# Side-chain replacements in a nanobody designed against a cyanobacterial DUF4158 protein

The target is a DUF4158 domain-containing protein from Cyanophyceae.

Target sequence: MASIERTAYPRFKRYYTQAQLQKTYTPTSTEIAFARDRTQGDSNFFNLMVLLKSFQRLGYFPKLEQISQDITNYLRDYLKLSEKINLGYDQSRTLYRHKKVIRAYFQVTAFDGGRGDGES

Starting nanobody, numbered sequentially rather than by an antibody scheme: QVQLQESGGGLVQAGGSLRLSCAASGRTFILTVMGWFRQAPGKEREFVAAVIWKVGNTYNADSVKGRFTISRDNAKNTVSLQMNSLKPEDTAVYYCAAAELNNFRRDSVDYWGQGTQVTVSS

The two are predicted to dock like this:
Amino acid sequence: MASIERTAYPRFKRYYTQAQLQKTYTPTSTEIAFARDRTQGDSNFFNLMVLLKSFQRLGYFPKLEQISQDITNYLRDYLKLSEKINLGYDQSRTLYRHKKVIRAYFQVTAFDGGRGDGES
Amino acid sequence: QVQLQESGGGLVQAGGSLRLSCAASGRTFILTVMGWFRQAPGKEREFVAAVIWKVGNTYNADSVKGRFTISRDNAKNTVSLQMNSLKPEDTAVYYCAAAELNNFRRDSVDYWGQGTQVTVSS
Repeated sequence: MASIERTAYPRFKRYYTQAQLQKTYTPTSTEIAFARDRTQGDSNFFNLMVLLKSFQRLGYFPKLEQISQDITNYLRDYLKLSEKINLGYDQSRTLYRHKKVIRAYFQVTAFDGGRGDGES
Repeated sequence: QVQLQESGGGLVQAGGSLRLSCAASGRTFILTVMGWFRQAPGKEREFVAAVIWKVGNTYNADSVKGRFTISRDNAKNTVSLQMNSLKPEDTAVYYCAAAELNNFRRDSVDYWGQGTQVTVSS
């Protein structure tokens, strides 16, 4: 599988070091503000943030069960959230909405050559 | 490490078409976005088009929408830019670009090609 060029795209690692998590998955203040502005409560905020950082690394939304606990544990600790806050969506409608707002966020911030915001 | 090599540049009349290609080699499995920037004389490098490697979604700068089409060949780790209805203002050096993260602004690109000249004459 890994030797076949036809499947050359990013995937989550099995294990992450702290340095790897810090380099790739640390939220910026802009990303935190975005997520807080679009959610109420710590559970929805956490869910959106995990999806945002996943989409940023992968360019696609993974299945929730594919997201490494190293990543979710790092984000929970960094964002100073309760240990009781865990990744998960009770309603598929909420998951769909979160994916929609994240796609719109990256379309505006990642590919608009005339805009300088969203970087940092 | 990833290397990018452009091809397909040249001289073409206004209204004409040209197809650029970019081959990626090396650790291509780390790339999330590939695409094209261009730089006209005296101007800064500007975004042209991009494709998300896994899902194939494409994005185009407003100035080229409807005229340029980016595509990916999964089997060959290449991206192509089909440029139709070319105008003199499309004259520039076109650079293949790739990024490890889903961010394709000029300062977020991780890998650049050497560039290929496109000249559109009247």

All structures and binding effects described here are predicted by computation, and none is measured.

## 1. Variant L31R

Here L31R is examined, replacing a CDR1 leucine that only grazes target Tyr9 and Pro10. Predicted binding is diminished by it, and the starting design remains the parent sequence. The variant cannot be placed reliably on the target, so the contacts of Arg31 are unknown. A long, charged side chain may be a poor neighbor for these largely nonpolar rings.

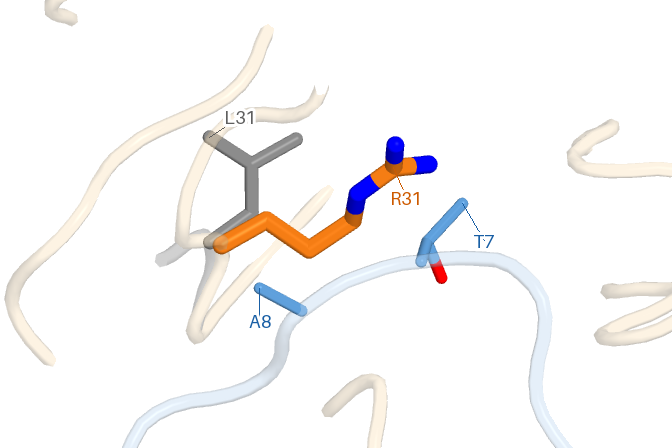
L31R is shown near target Thr7 and Ala8, with the old side chain in gray, the new one in orange and target residues in blue. The close-ups each come from a single predicted structure, whose polar contacts are dashed; the text counts only contacts that most of the models share.

## 2. Variant F29W

F29W enlarges a CDR1 ring that lightly touches target Ala8, Tyr9 and Pro10. In the model, this variant looks like a better binder than the parent sequence, and it is carried forward. Trp29 rests against target Ala8, suggesting that the larger indole spans a gap that phenylalanine leaves open.

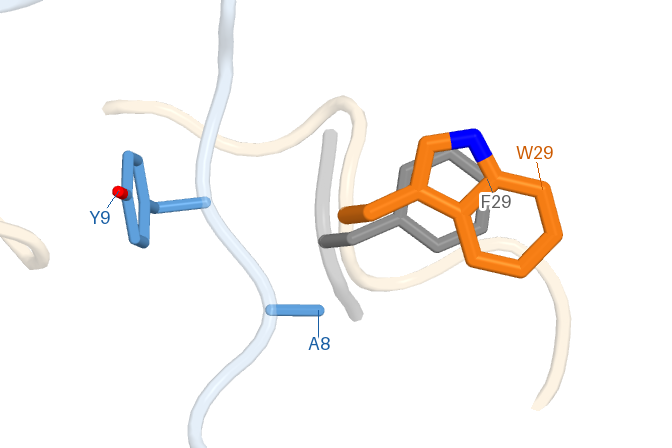
F29W is shown with target Ala8 and Tyr9.

## 3. Variant K54R

K54R alters a CDR2 lysine that lies against target Tyr9 and Tyr60. Relative to the parent sequence, computed binding is weaker, and Lys54 stays. Arg54 meets the same tyrosines, but binder Val55 loses its contact with target Tyr60. Since the charge is conserved, the likelier cause is that the broader guanidinium group disturbs the fit of the loop.

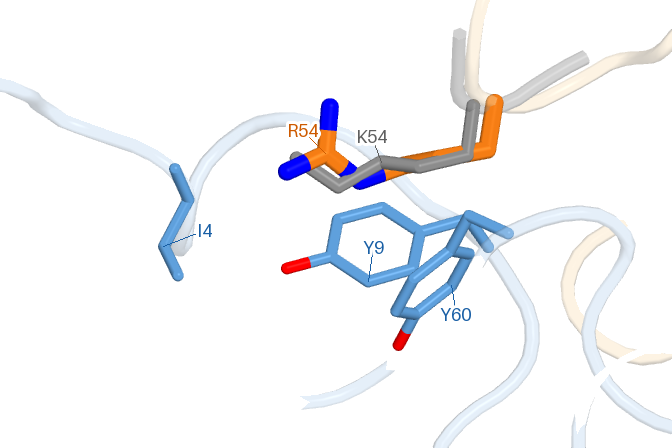
K54R is shown with target Ile4, Tyr9 and Tyr60.

## 4. Variant N103R/R105K

N103R and R105K both fall in CDR3. Asn103 scarcely reaches target Ala110, while Arg105 contacts target Asp112 and hydrogen-bonds to the backbones of target Thr109 and Ala110. Computationally, the double variant binds far more favorably than the parent sequence, and both replacements are kept.

Arg103 and Lys105 both lie against target Ala110, and Lys105 trades the earlier hydrogen bonds for a salt bridge with target Asp112. Binder Val33 and Ile52 gain contact with target Phe111, and binder Thr58 forms a backbone hydrogen bond with target Gly116. Binder Phe47 and Val55 lose contact with target Phe111 and Tyr60, respectively. Charge pairing and repacking may both help, but neither replacement can be credited alone.

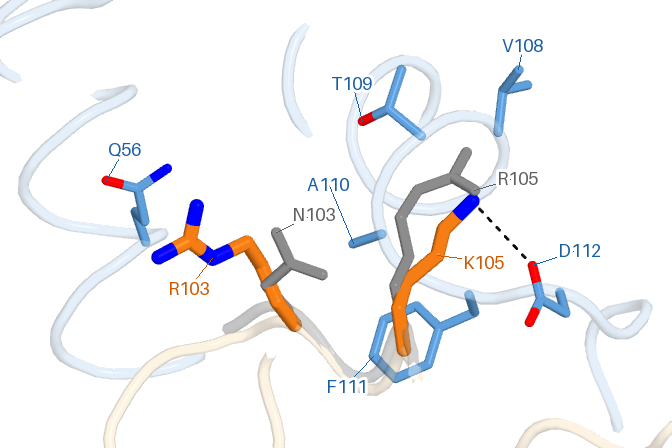
N103R and R105K are shown with target Gln56 and Val108 through Asp112.

## 5. Variant W29F/T32V

W29F and T32V are combined in CDR1. Trp29 rests on target Ala8, while Thr32 touches target Leu58 and hydrogen-bonds to both the backbone and side chain of target Arg57. Were the binder to take on both, the predicted result would be a large loss of binding, so neither is adopted.

No dependable complex emerges. Valine resembles threonine in size but lacks its hydrogen-bonding hydroxyl. Because Phe29 is tolerated in the starting design, T32V is the stronger suspect, although it is not tested separately.

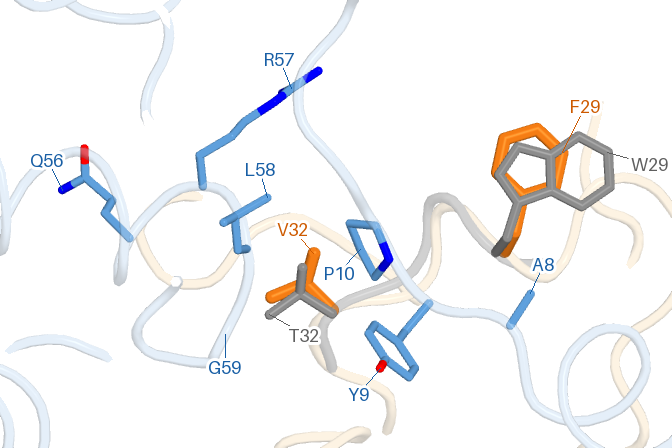
W29F and T32V are shown with target Ala8 through Pro10 and Gln56 through Gly59.

## 6. Variant F104Y

Here F104Y is examined, at a CDR3 residue that contacts target Phe111 and shares a backbone hydrogen bond with target Ala110. Modelled binding is greatly diminished, and Phe104 is retained. The variant's position on the target is uncertain. Tyrosine adds only a hydroxyl, so the site may lack either room or a polar partner for that group.

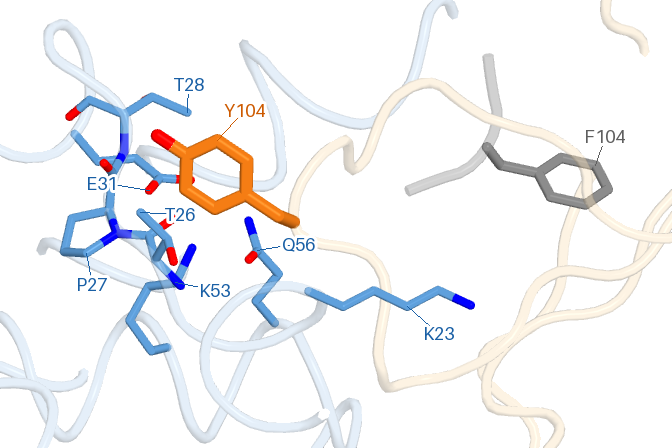
F104Y is overlaid on the parent's pose, near target Lys23, Thr28, Glu31, Lys53 and Gln56.

## 7. Variant I52L/K54I

I52L and K54I change CDR2, where Ile52 sits against target Gly59 and Phe111, and Lys54 against target Tyr9 and Tyr60. In the prediction, the variant looks like a much worse binder than the parent sequence and is set aside. It has no well-defined binding mode. Moving the branch point at position 52 or introducing one at 54 could spoil the packing, and the two effects cannot be separated.

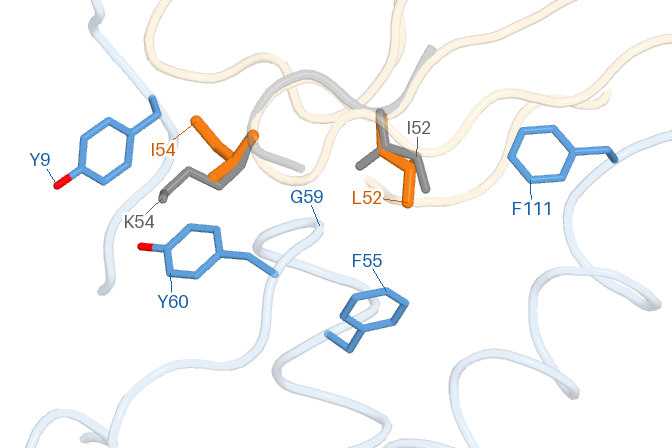
I52L and K54I are shown with target Tyr9, Phe55, Gly59, Tyr60 and Phe111.

## 8. Variant R103K

R103K exchanges the CDR3 arginine resting on target Ala110 for another basic residue. Against the parent sequence, predicted binding is far weaker, and Arg103 stays. The variant is not docked with confidence. Positive charge alone seems insufficient in this parent, but the contact with target Ala110 does not explain so large an effect.

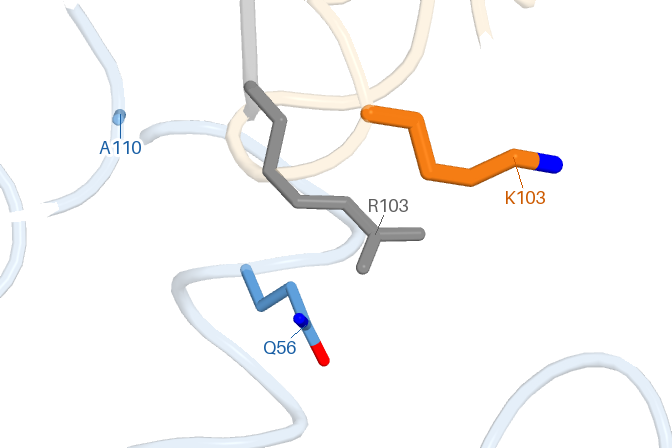
R103K is shown with target Gln56 and Ala110.

## 9. Variant Y59S

Y59S removes a CDR2 ring that lies against target Gln107, Phe111 and Arg115. Computationally, the variant binds much less favorably than the parent sequence and is not kept.

Ser59 reaches only target Phe111. Binder Val33 loses that same partner, and binder Thr58 and Asn60 lose backbone hydrogen bonds to target Gly116 and Gly114. New contacts from binder Phe47, Val55 and Lys105 do not compensate. The tyrosine probably supplies a broad packing surface that also holds the target's C-terminal segment beside CDR2.

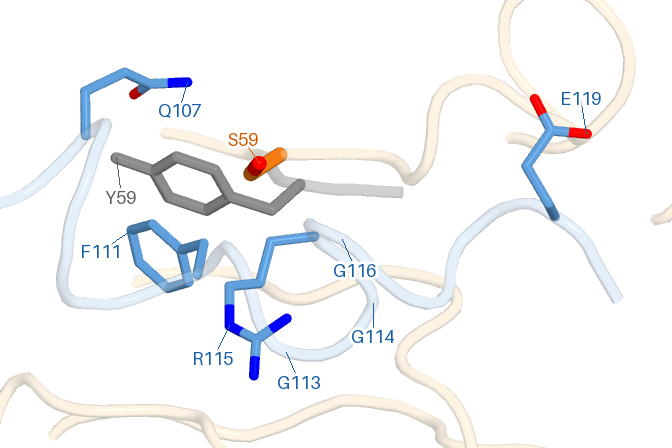
Y59S is shown with target Gln107, Phe111, Gly113 through Gly116, and Glu119.

## 10. Variant L31S/K105W

L31S changes a CDR1 residue that brushes target Pro10, and K105W changes the CDR3 lysine that contacts target Ala110 and pairs with target Asp112. Were the binder to take on both, a large loss of binding would be expected, and the parent sequence stands. No trustworthy arrangement is found. Tryptophan is bulky and cannot form the salt bridge, but the loss of Leu31 may also contribute.

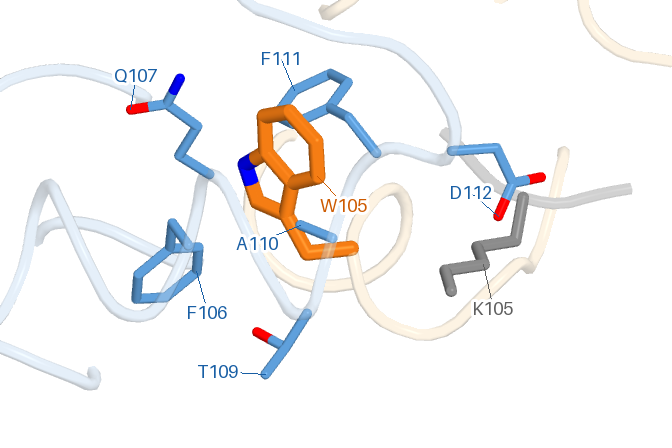
K105W is overlaid on the parent's pose, near target Phe106, Gln107 and Thr109 through Asp112.

## 11. Variant R103W

Here R103W is examined, putting an indole where the CDR3 arginine meets target Ala110. Predicted binding is sharply diminished, and the replacement is dropped. The modelled complex is too uncertain to assign contacts. A rigid, wide ring may not fit where a flexible arginine does.

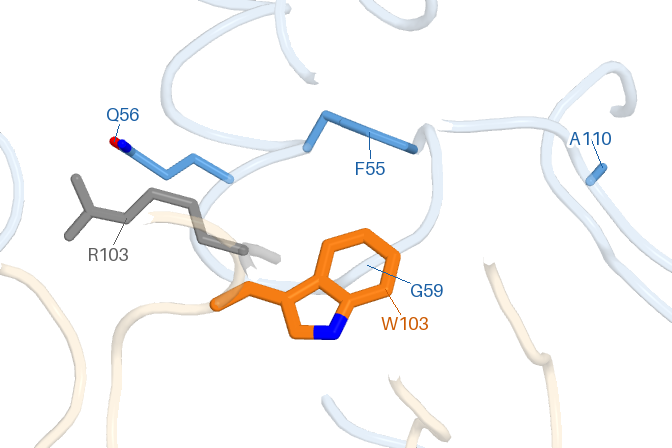
R103W is shown with target Phe55, Gln56, Gly59 and Ala110.

## 12. Variant N102L

N102L replaces a CDR3 asparagine that hydrogen-bonds to the backbones of target Phe55 and Gln56 and touches target Gln56, Gly59 and Phe106. In the model, the variant looks like a better binder than the parent sequence and becomes the new parent.

Leu102 keeps the backbone bond to target Gln56 and nestles among target Phe55, Gln56, Phe106, Ala110 and Phe111. Filling this mostly hydrophobic site plausibly outweighs the lost hydrogen bond to target Phe55. Elsewhere, binder Phe47 shifts from target Gly113 to Phe111, binder Thr58 and Asn60 lose their backbone bonds to the target, and binder Arg103 approaches the like-charged target Lys53.

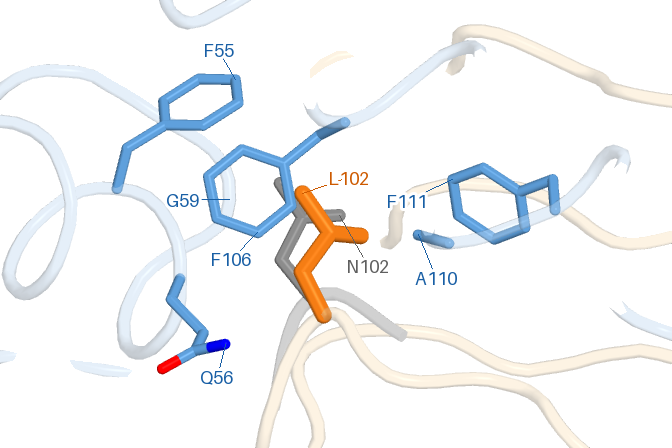
N102L is shown with target Phe55, Gln56, Gly59, Phe106, Ala110 and Phe111.

## 13. Variant K54F

K54F places a ring where the CDR2 lysine meets target Tyr9 and Tyr60. Compared with the parent sequence, computed binding is about equivalent, and Lys54 is retained. Phe54 contacts both tyrosines, while binder Trp53 loses its packing against target Tyr9. The charge appears dispensable, and any benefit from the ring may be offset by its neighbor's loss.

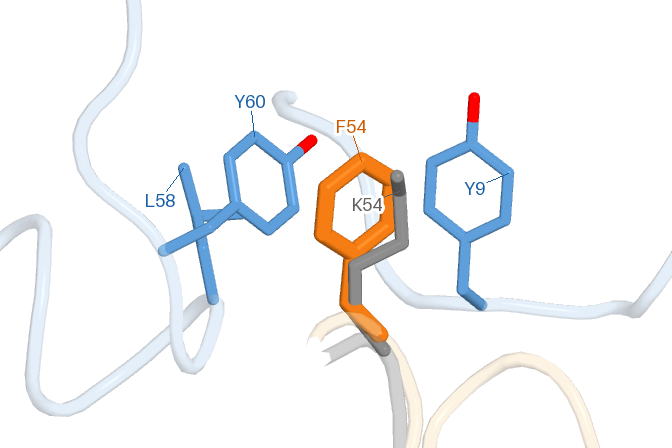
K54F is shown with target Tyr9, Leu58 and Tyr60.

## 14. Variant T32R

T32R replaces the CDR1 threonine that hydrogen-bonds to target Arg57 and fits against it and target Leu58. Computationally, the variant binds far less favorably than the parent sequence and is discarded. No convincing bound structure results. Arginine probably crowds a site suited to a short hydrogen-bonding group, while bringing positive charge close to target Arg57.

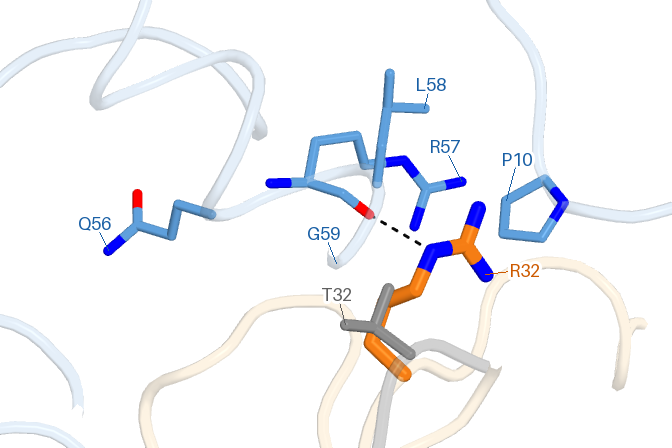
T32R is shown with target Pro10 and Gln56 through Gly59.

## 15. Variant R103K in the Leu102 background

R103K is now made in a parent whose Arg103 lies against target Gln56 and near target Lys53. Were the binder to take it on, the predicted result would be essentially no change in binding, so Arg103 remains.

Lys103 only skims target Gln56 and Ala110, and reduced packing may be balanced by less repulsion from target Lys53. The contrast with variant 8 suggests that the needs of position 103 depend on its neighbor at 102.

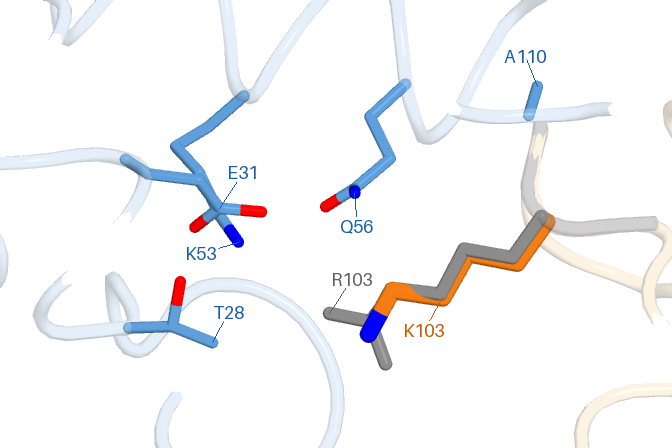
R103K is shown with target Thr28, Glu31, Lys53, Gln56 and Ala110.

## The resulting design and the target's preferences

The best design carries F29W, N102L, N103R and R105K. It is predicted to bind far better than the starting nanobody, with a confidently modelled interface.

Final sequence: QVQLQESGGGLVQAGGSLRLSCAASGRTWILTVMGWFRQAPGKEREFVAAVIWKVGNTYNADSVKGRFTISRDNAKNTVSLQMNSLKPEDTAVYYCAAAELLRFKRDSVDYWGQGTQVTVSS

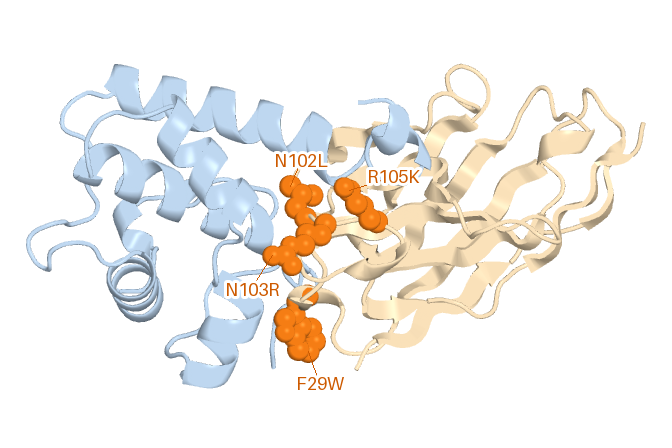
The final complex is shown with the target in pale blue, the binder in pale orange and the side chains that differ from the start as orange spheres.

The predictions favor a hydrophobic enclosure around target Phe111, formed by binder Val33, Phe47, Ala50, Tyr59, Leu102 and Phe104. Within it, they prefer an aromatic ring to serine at 59, leucine to asparagine at 102, and phenylalanine to tyrosine at 104. CDR3 backbone hydrogen bonds to target Gln56, Arg57 and Ala110 accompany this packing.

Elsewhere, the models favor a small, hydroxyl-bearing residue at binder position 32 beside target Arg57, and a large ring at 29 against target Ala8. Binder position 54 accepts lysine or phenylalanine. Arg103 and Lys105 are favored as a pair, although the salt bridge to target Asp112 is not among the final model's contacts.

The predictions argue against arginine at binder positions 31, 32 and 54, tryptophan at 103, and the combinations W29F/T32V, I52L/K54I and L31S/K105W. Even conservative replacements can be costly in these models, and each is best judged in the sequence that will carry it.